The binder covers a surface of 50S ribosomal protein L22 from Candidatus Tremblaya phenacola formed by an exposed strand, a short loop and the neighbouring helix. All structures and outcomes here are computed, with no assay behind them.

Target sequence: MNTKVIYRCIQMSAQKVRSLSRGLNNVSASKATDILSFHKRKAACLLKRLIQSAVQNIVYIHSTNVTNLKIKAINVDKASSRLKPSPRAKGRVNYLEKQSCHVSIIIEVS

Starting binder: SHEEEERIKEEFFRLKQLAQSKKGKEREELIRKLKEIAKKSDNEFYKESLDNLEYLLKQGIEIEIQQ

The two are predicted to dock like this:
């Protein structure tokens, strides 16, 4: 039984999330959380929070235990970028690209 | 009682699902109700669940669950 949780409008580049998600396929939800807890990067903390949120919903929905949950797949899609003005000298404005993504977590319930 | 606990659990989850789908003042009111349930029950599961929800919503993240 698979349940899909979609997180949209994440202020994080798709590449940063994908680099972490590749190692989590077919890993238990508990182990995925442990793996991500060893990383200090912002993207790892975010992905850990996404997984924890998904697990908490699924445990209730399926009346199951976290030990019965496995990450089947994590799909990351690039979303629109935003330009953030950054002040420069002499009245010029520079723009920084603020990337975003959508993350779909597919959790297998045994 | 088990019946009371089950009713509280169902209400917490229902309000949480609504809070994930609503925005603005409706969402704020739903979160307020969730906080009252978590505080009254003194249950770590509700408190952790609410903390995670608030973190994601504060980041502007939209959540959809497909069954």
């Amino acid at each position: 039984m698979n349940t899909k949780v979609i997180y949209r409008c994440i202020q994080m580049s798709a590449q940063k999330v994908r680099s972490l998600s590749r190692g989590l396929n077919n890993v238990s939800a508990s182990k995925a959380t442990d793996i991500l807890s060893f990383h200090k990067r912002k993207a790892a903390c975010l992905l850990k929070r996404l997984i924890q949120s998904a697990v908490q919903n699924i445990v209730y929905i399926h009346s199951t235990n976290v030990t019965n949950l496995k990450i089947k797949a994590i799909n990351v899609d690039k979303a629109s970028s935003r330009l953030k003005p950054s002040p420069r000298a002499k009245g010029r404005v520079n723009y920084l690209e603020k990337q975003s993504c959508h993350v779909s977590i597919i959790i297998e319930v045994s | 009682s088990h019946e009371e606990e089950e009713r509280i659990k169902e209400e917490f989850f229902r309000l949480k699902q609504l809070a994930q789908s609503k925005k603005g003042k409706e969402r704020e009111e739903l979160i307020r109700k969730l906080k009252e349930i978590a505080k009254k029950s003194d249950n770590e599961f509700y408190k952790e669940s609410l903390d995670n929800l608030e973190y994601l919503l504060k980041q502007g993240i939209e959540i959809e669950i497909q069954q």

This minibinder rests its first and third helices against the target helix and pairs its C-terminal strand with the target strand. Each candidate is made from and compared with the reference, the best design so far.

## Candidate 1

K16->M replaces a first-helix hydrogen bond donor to target N57, and Y55->T shrinks a third-helix ring lying against target R49. Computed binding goes up, and both changes enter the reference. M16 has no lasting contact, while T55 both touches and hydrogen-bonds to R49. Binder E10 and Q17 also reach target Y60. A small hydroxyl side chain may suit the arginine, though neither change is tested alone.

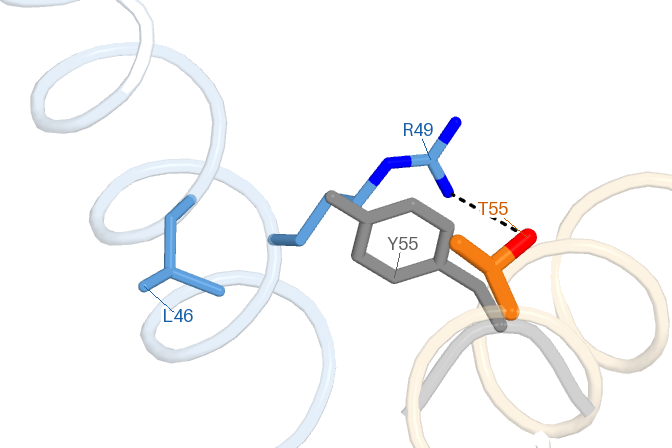
Y55->T beside target L46 and R49, with the old side chain gray, the new one orange and target residues blue. Here and below, any dashes link polar atoms that lie close in one sampled model; only those that persist from model to model count as bonds in the text.

## Candidate 2

D51->F alters a third-helix residue that only grazes target R49 in this reference. E62->Y alters a strand residue that pairs with the backbone of target R8 and touches C9. Computed binding goes down sharply. The new rings make much the same contacts, but binder E10 and Q17 lose target Y60. Removing two acids near target arginines may weaken electrostatic attraction.

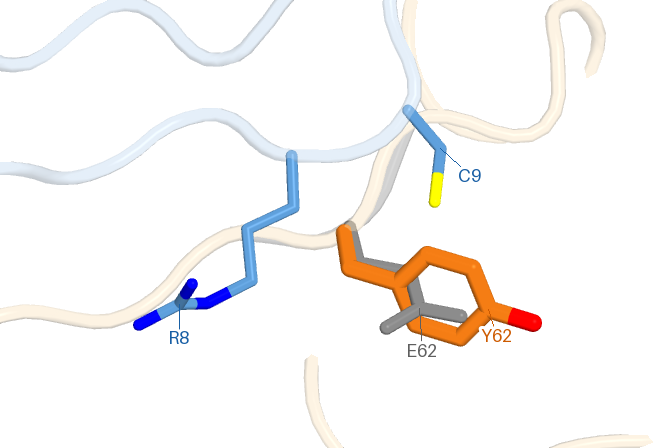
E62->Y with target R8 and C9.

## Candidate 3

L56->Y enlarges a third-helix residue resting on target L50, while E64->K reverses the charge of a strand residue that pairs with target I6 and salt-bridges R8. The candidate comes out far behind in the prediction. No reliable complex emerges. Tyrosine may crowd the leucine's site, and lysine may repel R8.

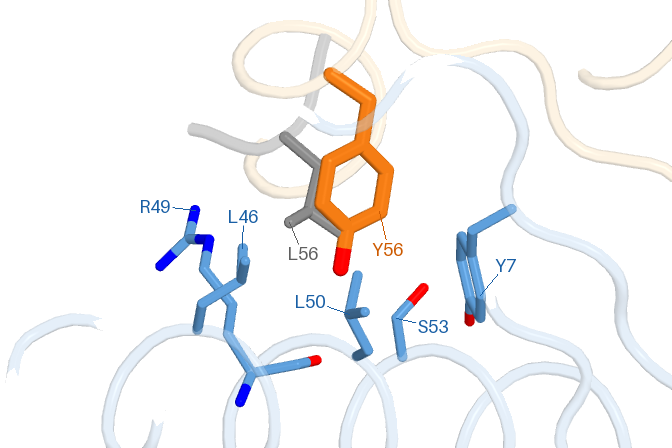
L56->Y among target Y7, L46, R49, L50 and S53.

## Candidate 4

F45->L changes a third-helix residue with no stable target contact. This is predicted to improve binding and is carried forward. L45 also stays off the target, but binder F13 now reaches target Q56. The benefit is probably indirect, perhaps through the way the binder's helices settle together.

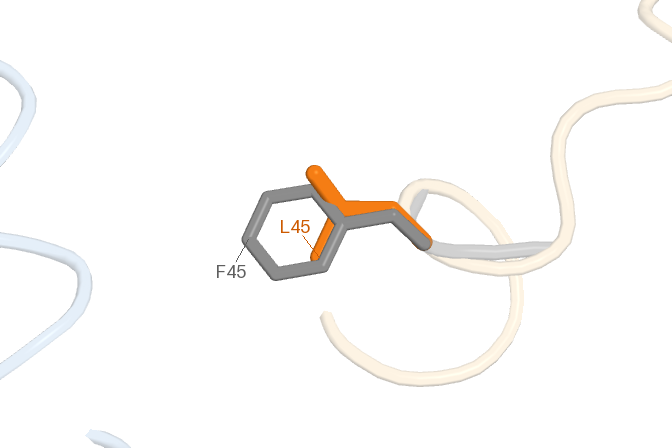
F45->L, with no target residue near enough to draw.

## Candidate 5

E62->T and I63->M alter adjacent strand residues, the first contacting target R8 and C9, the second target Y7. Computed binding drops steeply. T62 keeps the backbone pairing but leaves C9, and M63 extends to target V5 and N57. Meanwhile, binder Q17 loses its hydrogen bond to N57, and F13 leaves target Q56. The longer methionine may displace the first helix, or the missing acid may be responsible.

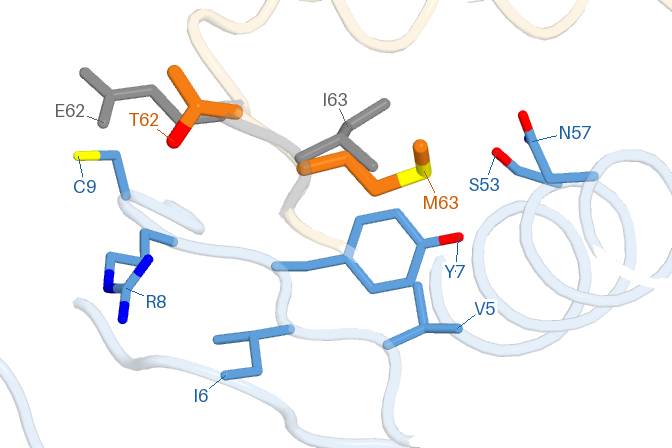
I63->M and E62->T near target V5, Y7, R8, C9 and N57.

## Candidate 6

D51->Q removes what is now a salt bridge to target R49, and E62->F replaces the acid beside target R8 and C9. Together they are predicted to impair binding. Q51 hardly reaches R49, and binder T55 loses its hydrogen bond there, although F62 preserves the strand contacts. Lost negative charge is again a plausible cause.

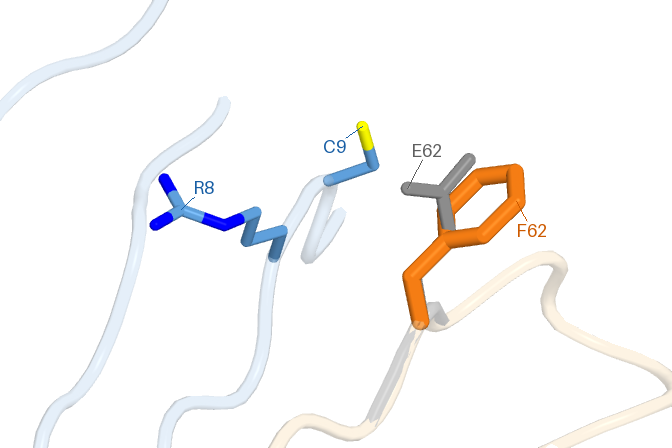
E62->F against target R8 and C9.

## Candidate 7

S49->E and Q59->R add charges to the third helix, where the serine brushes target Q56 and the glutamine brushes target C9 and L46. The pair comes out ahead in the prediction and joins the reference. Binder E49 now lies against Q56, and binder N52 gains contact with target Q52. R59 sits near the like charge of target R49, so the longer reach of E49 is the more appealing explanation, though unproven.

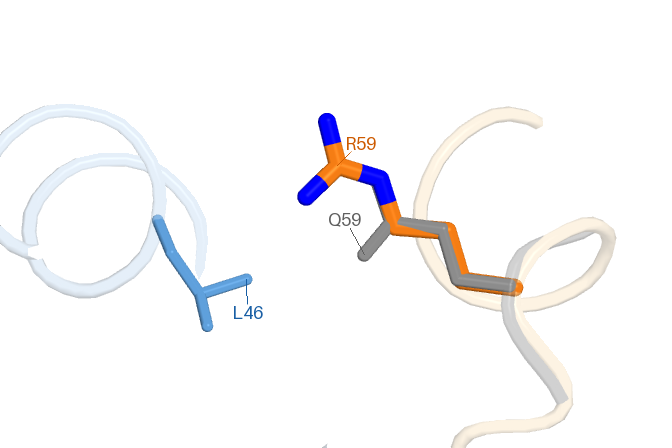
Q59->R near target L46.

## Candidate 8

F13->H changes the first-helix ring lying on target Q56 and Y60, while E49->T shortens another binder contact with Q56. Computed binding goes down. T49 still touches Q56, but H13 keeps only Y60, and binder E10 and Q17 no longer lie against that tyrosine. The smaller, more polar ring may seat the helix less well.

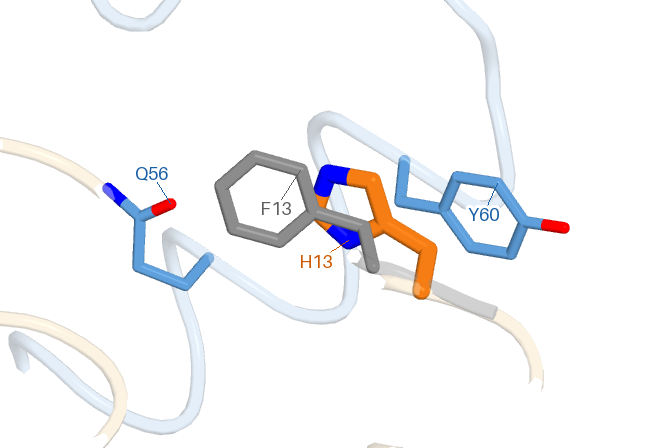
F13->H beside target Q56 and Y60.

## Candidate 9

R59->Q restores the original residue, removing a positive charge near target R49. Q67->N shortens the binder's last residue, which skims target I61. The prediction is essentially unchanged, so the reference stays. Both replacements make only glancing contacts, and binder T55 loses its hydrogen bond to R49. Arginine appears dispensable at binder position 59.

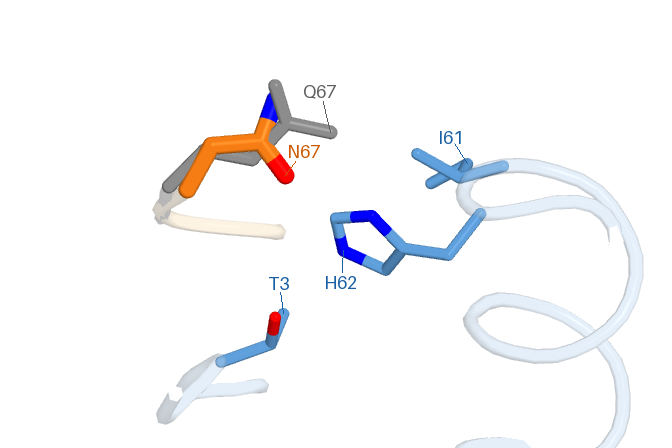
Q67->N near target T3, I61 and H62.

## Candidate 10

D51->W replaces the salt bridge partner of target R49. Q66->D changes a strand residue that pairs with target K4 and touches I6. Computed binding holds about level, and neither is kept. W51 lies against R49, while D66 retains K4 but leaves I6. Tryptophan against arginine, or a new acid near lysine, may offset the lost salt bridge.

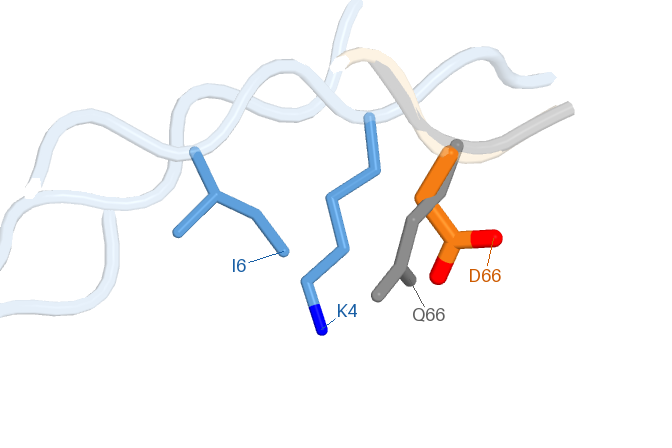
D66 from the Q66->D change, with target K4 and I6.

## Candidate 11

Q20->L removes a first-helix hydrogen bond to target N57, and I63->R puts a charge where the binder strand meets target Y7. These changes are predicted to impair binding severely. The model finds no dependable placement for the binder. Leucine cannot replace the hydrogen bond, and arginine probably fits poorly in a nonpolar contact.

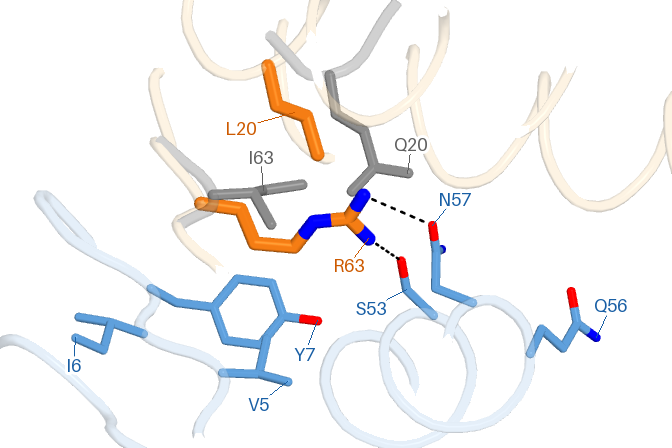
I63->R and Q20->L near target V5, Y7, S53, Q56 and N57.

## Candidate 12

F13->I replaces the ring on target Q56 and Y60. I65->L reshapes a strand side chain nestled against target V5, N57 and I61. This candidate comes out behind in the prediction. L65 keeps those neighbours, but I13 loses Q56, and binder E10 and Q17 lose Y60. The resemblance to the histidine variant suggests that phenylalanine helps position the first helix.

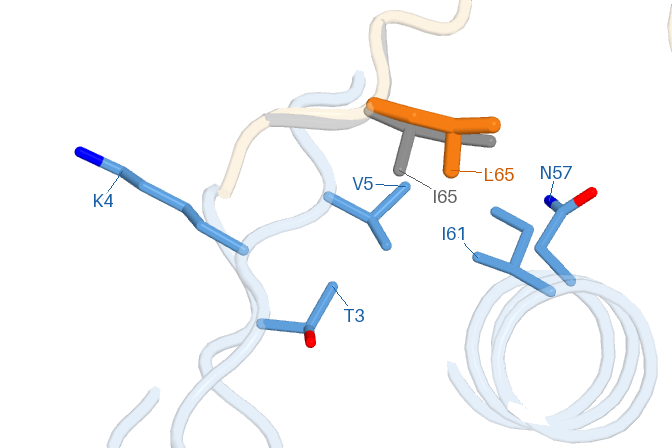
I65->L among target V5, N57 and I61.

## Candidate 13

M16->A trims a first-helix residue that scarcely meets target Q56, and I65->S removes most of the side chain contacting target V5, N57 and I61. Computed binding falls a long way. The binder's position becomes uncertain. Serine likely leaves a gap between the target's strand and helix, although alanine could also disturb the binder's own packing.

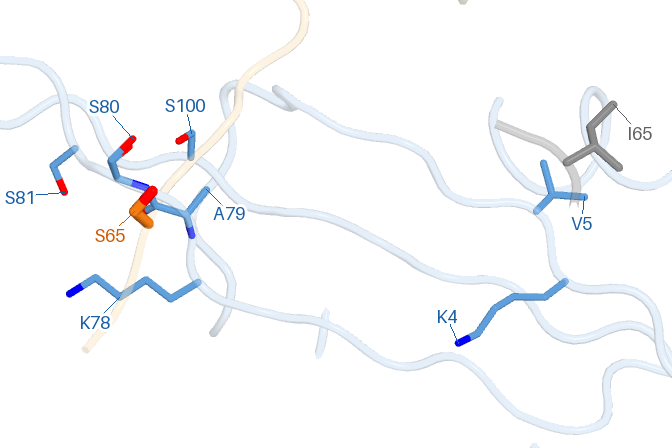
I65->S overlaid on the reference pose, with target residues including K4 and V5.

## Candidate 14

N52->E changes a third-helix residue that hydrogen-bonds to both the backbone and side chain of target R49. I65->M alters the contact with target V5, N57 and I61. The prediction puts this pair far behind. No trustworthy arrangement is found. Glutamate suits arginine in charge but cannot donate a hydrogen bond to a backbone carbonyl, and flexible methionine may fit less snugly than isoleucine.

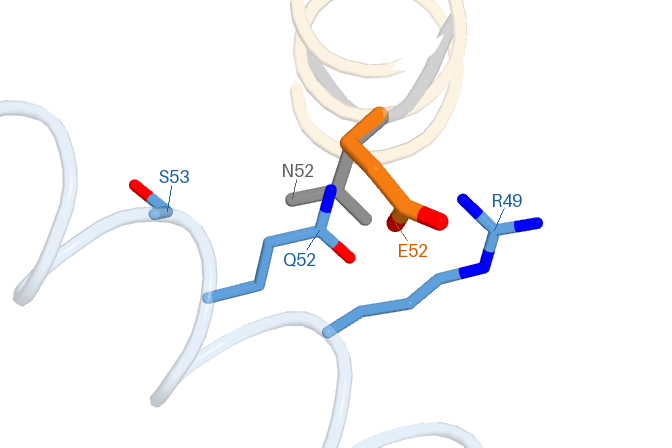
N52->E overlaid on the reference pose, beside target R49, Q52 and S53.

## Candidate 15

R14->Y and E48->D change residues in the first and third helices that lightly touch target Y60 and Q52, respectively. Computed binding barely moves, and the reference stands. Y14 remains peripheral, while binder D48 and E49 hydrogen-bond to Q52. Such exposed bonds may add little because water competes for them.

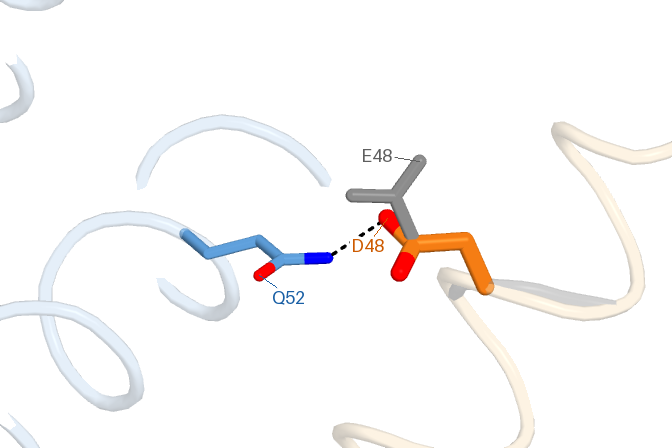
E48->D next to target Q52.

## Candidate 16

Q66->Y changes the strand residue that pairs with target K4 and lies against K4 and I6. The candidate draws roughly level in the prediction and is not adopted. Y66 keeps the backbone bond and the I6 contact. As with aspartate here, the backbone seems to matter more than the side chain.

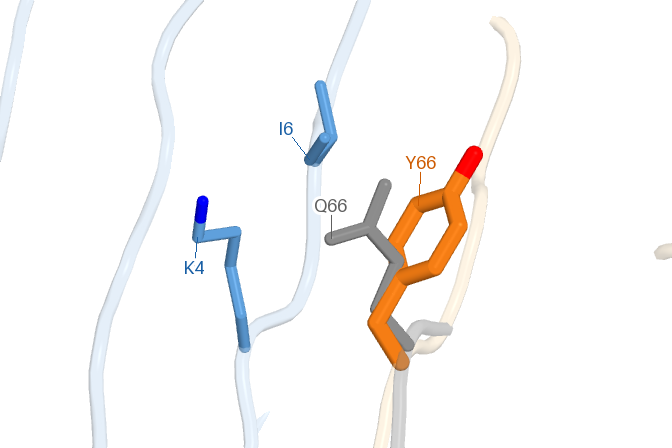
Q66->Y beside target K4 and I6.

## What the predictions favor

The best design is candidate 7, carrying K16->M, F45->L, S49->E, Y55->T and Q59->R. It has a confidently modelled interface and is predicted to bind far better than the start.

Final binder: SHEEEERIKEEFFRLMQLAQSKKGKEREELIRKLKEIAKKSDNELYKEELDNLETLLKRGIEIEIQQ

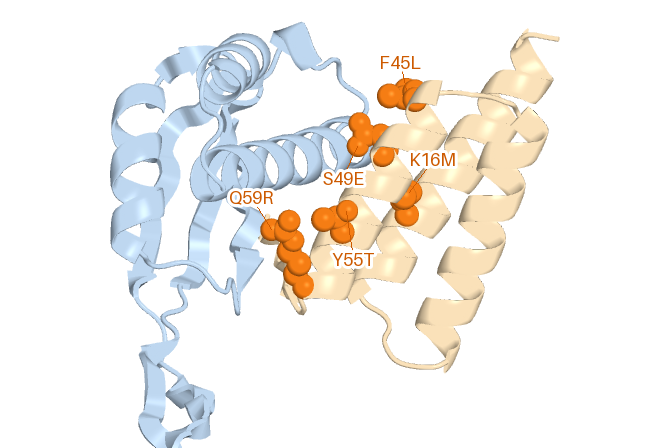
The final complex, with the target pale blue, the binder pale orange and changed side chains as orange spheres.

Because most changes come in pairs, preferences at single positions are inferences. The predictions favor a binder strand pairing with target K4, I6 and R8, with isoleucines at binder 63 and 65 covering target Y7, V5 and I61. Acids at binder 62 and 64 suit the neighbourhood of target R8.

Along the target helix, they favor binder F13 against Y60, with Q17 and Q20 hydrogen-bonding to N57. Target R49 suits compact polar partners, binder N52 and T55, supported by D51, while binder L56 covers target L50. Away from the interface, leucine is preferred to phenylalanine at binder 45.

Binder positions 14, 48, 59, 66 and 67 appear tolerant, and 51 can accept tryptophan alongside D66. The changes to avoid are a smaller side chain at 13, a bulky ring at 56, an acid at 52, loss of the strand's acids, and replacement of either strand isoleucine, especially with a charged or small polar residue.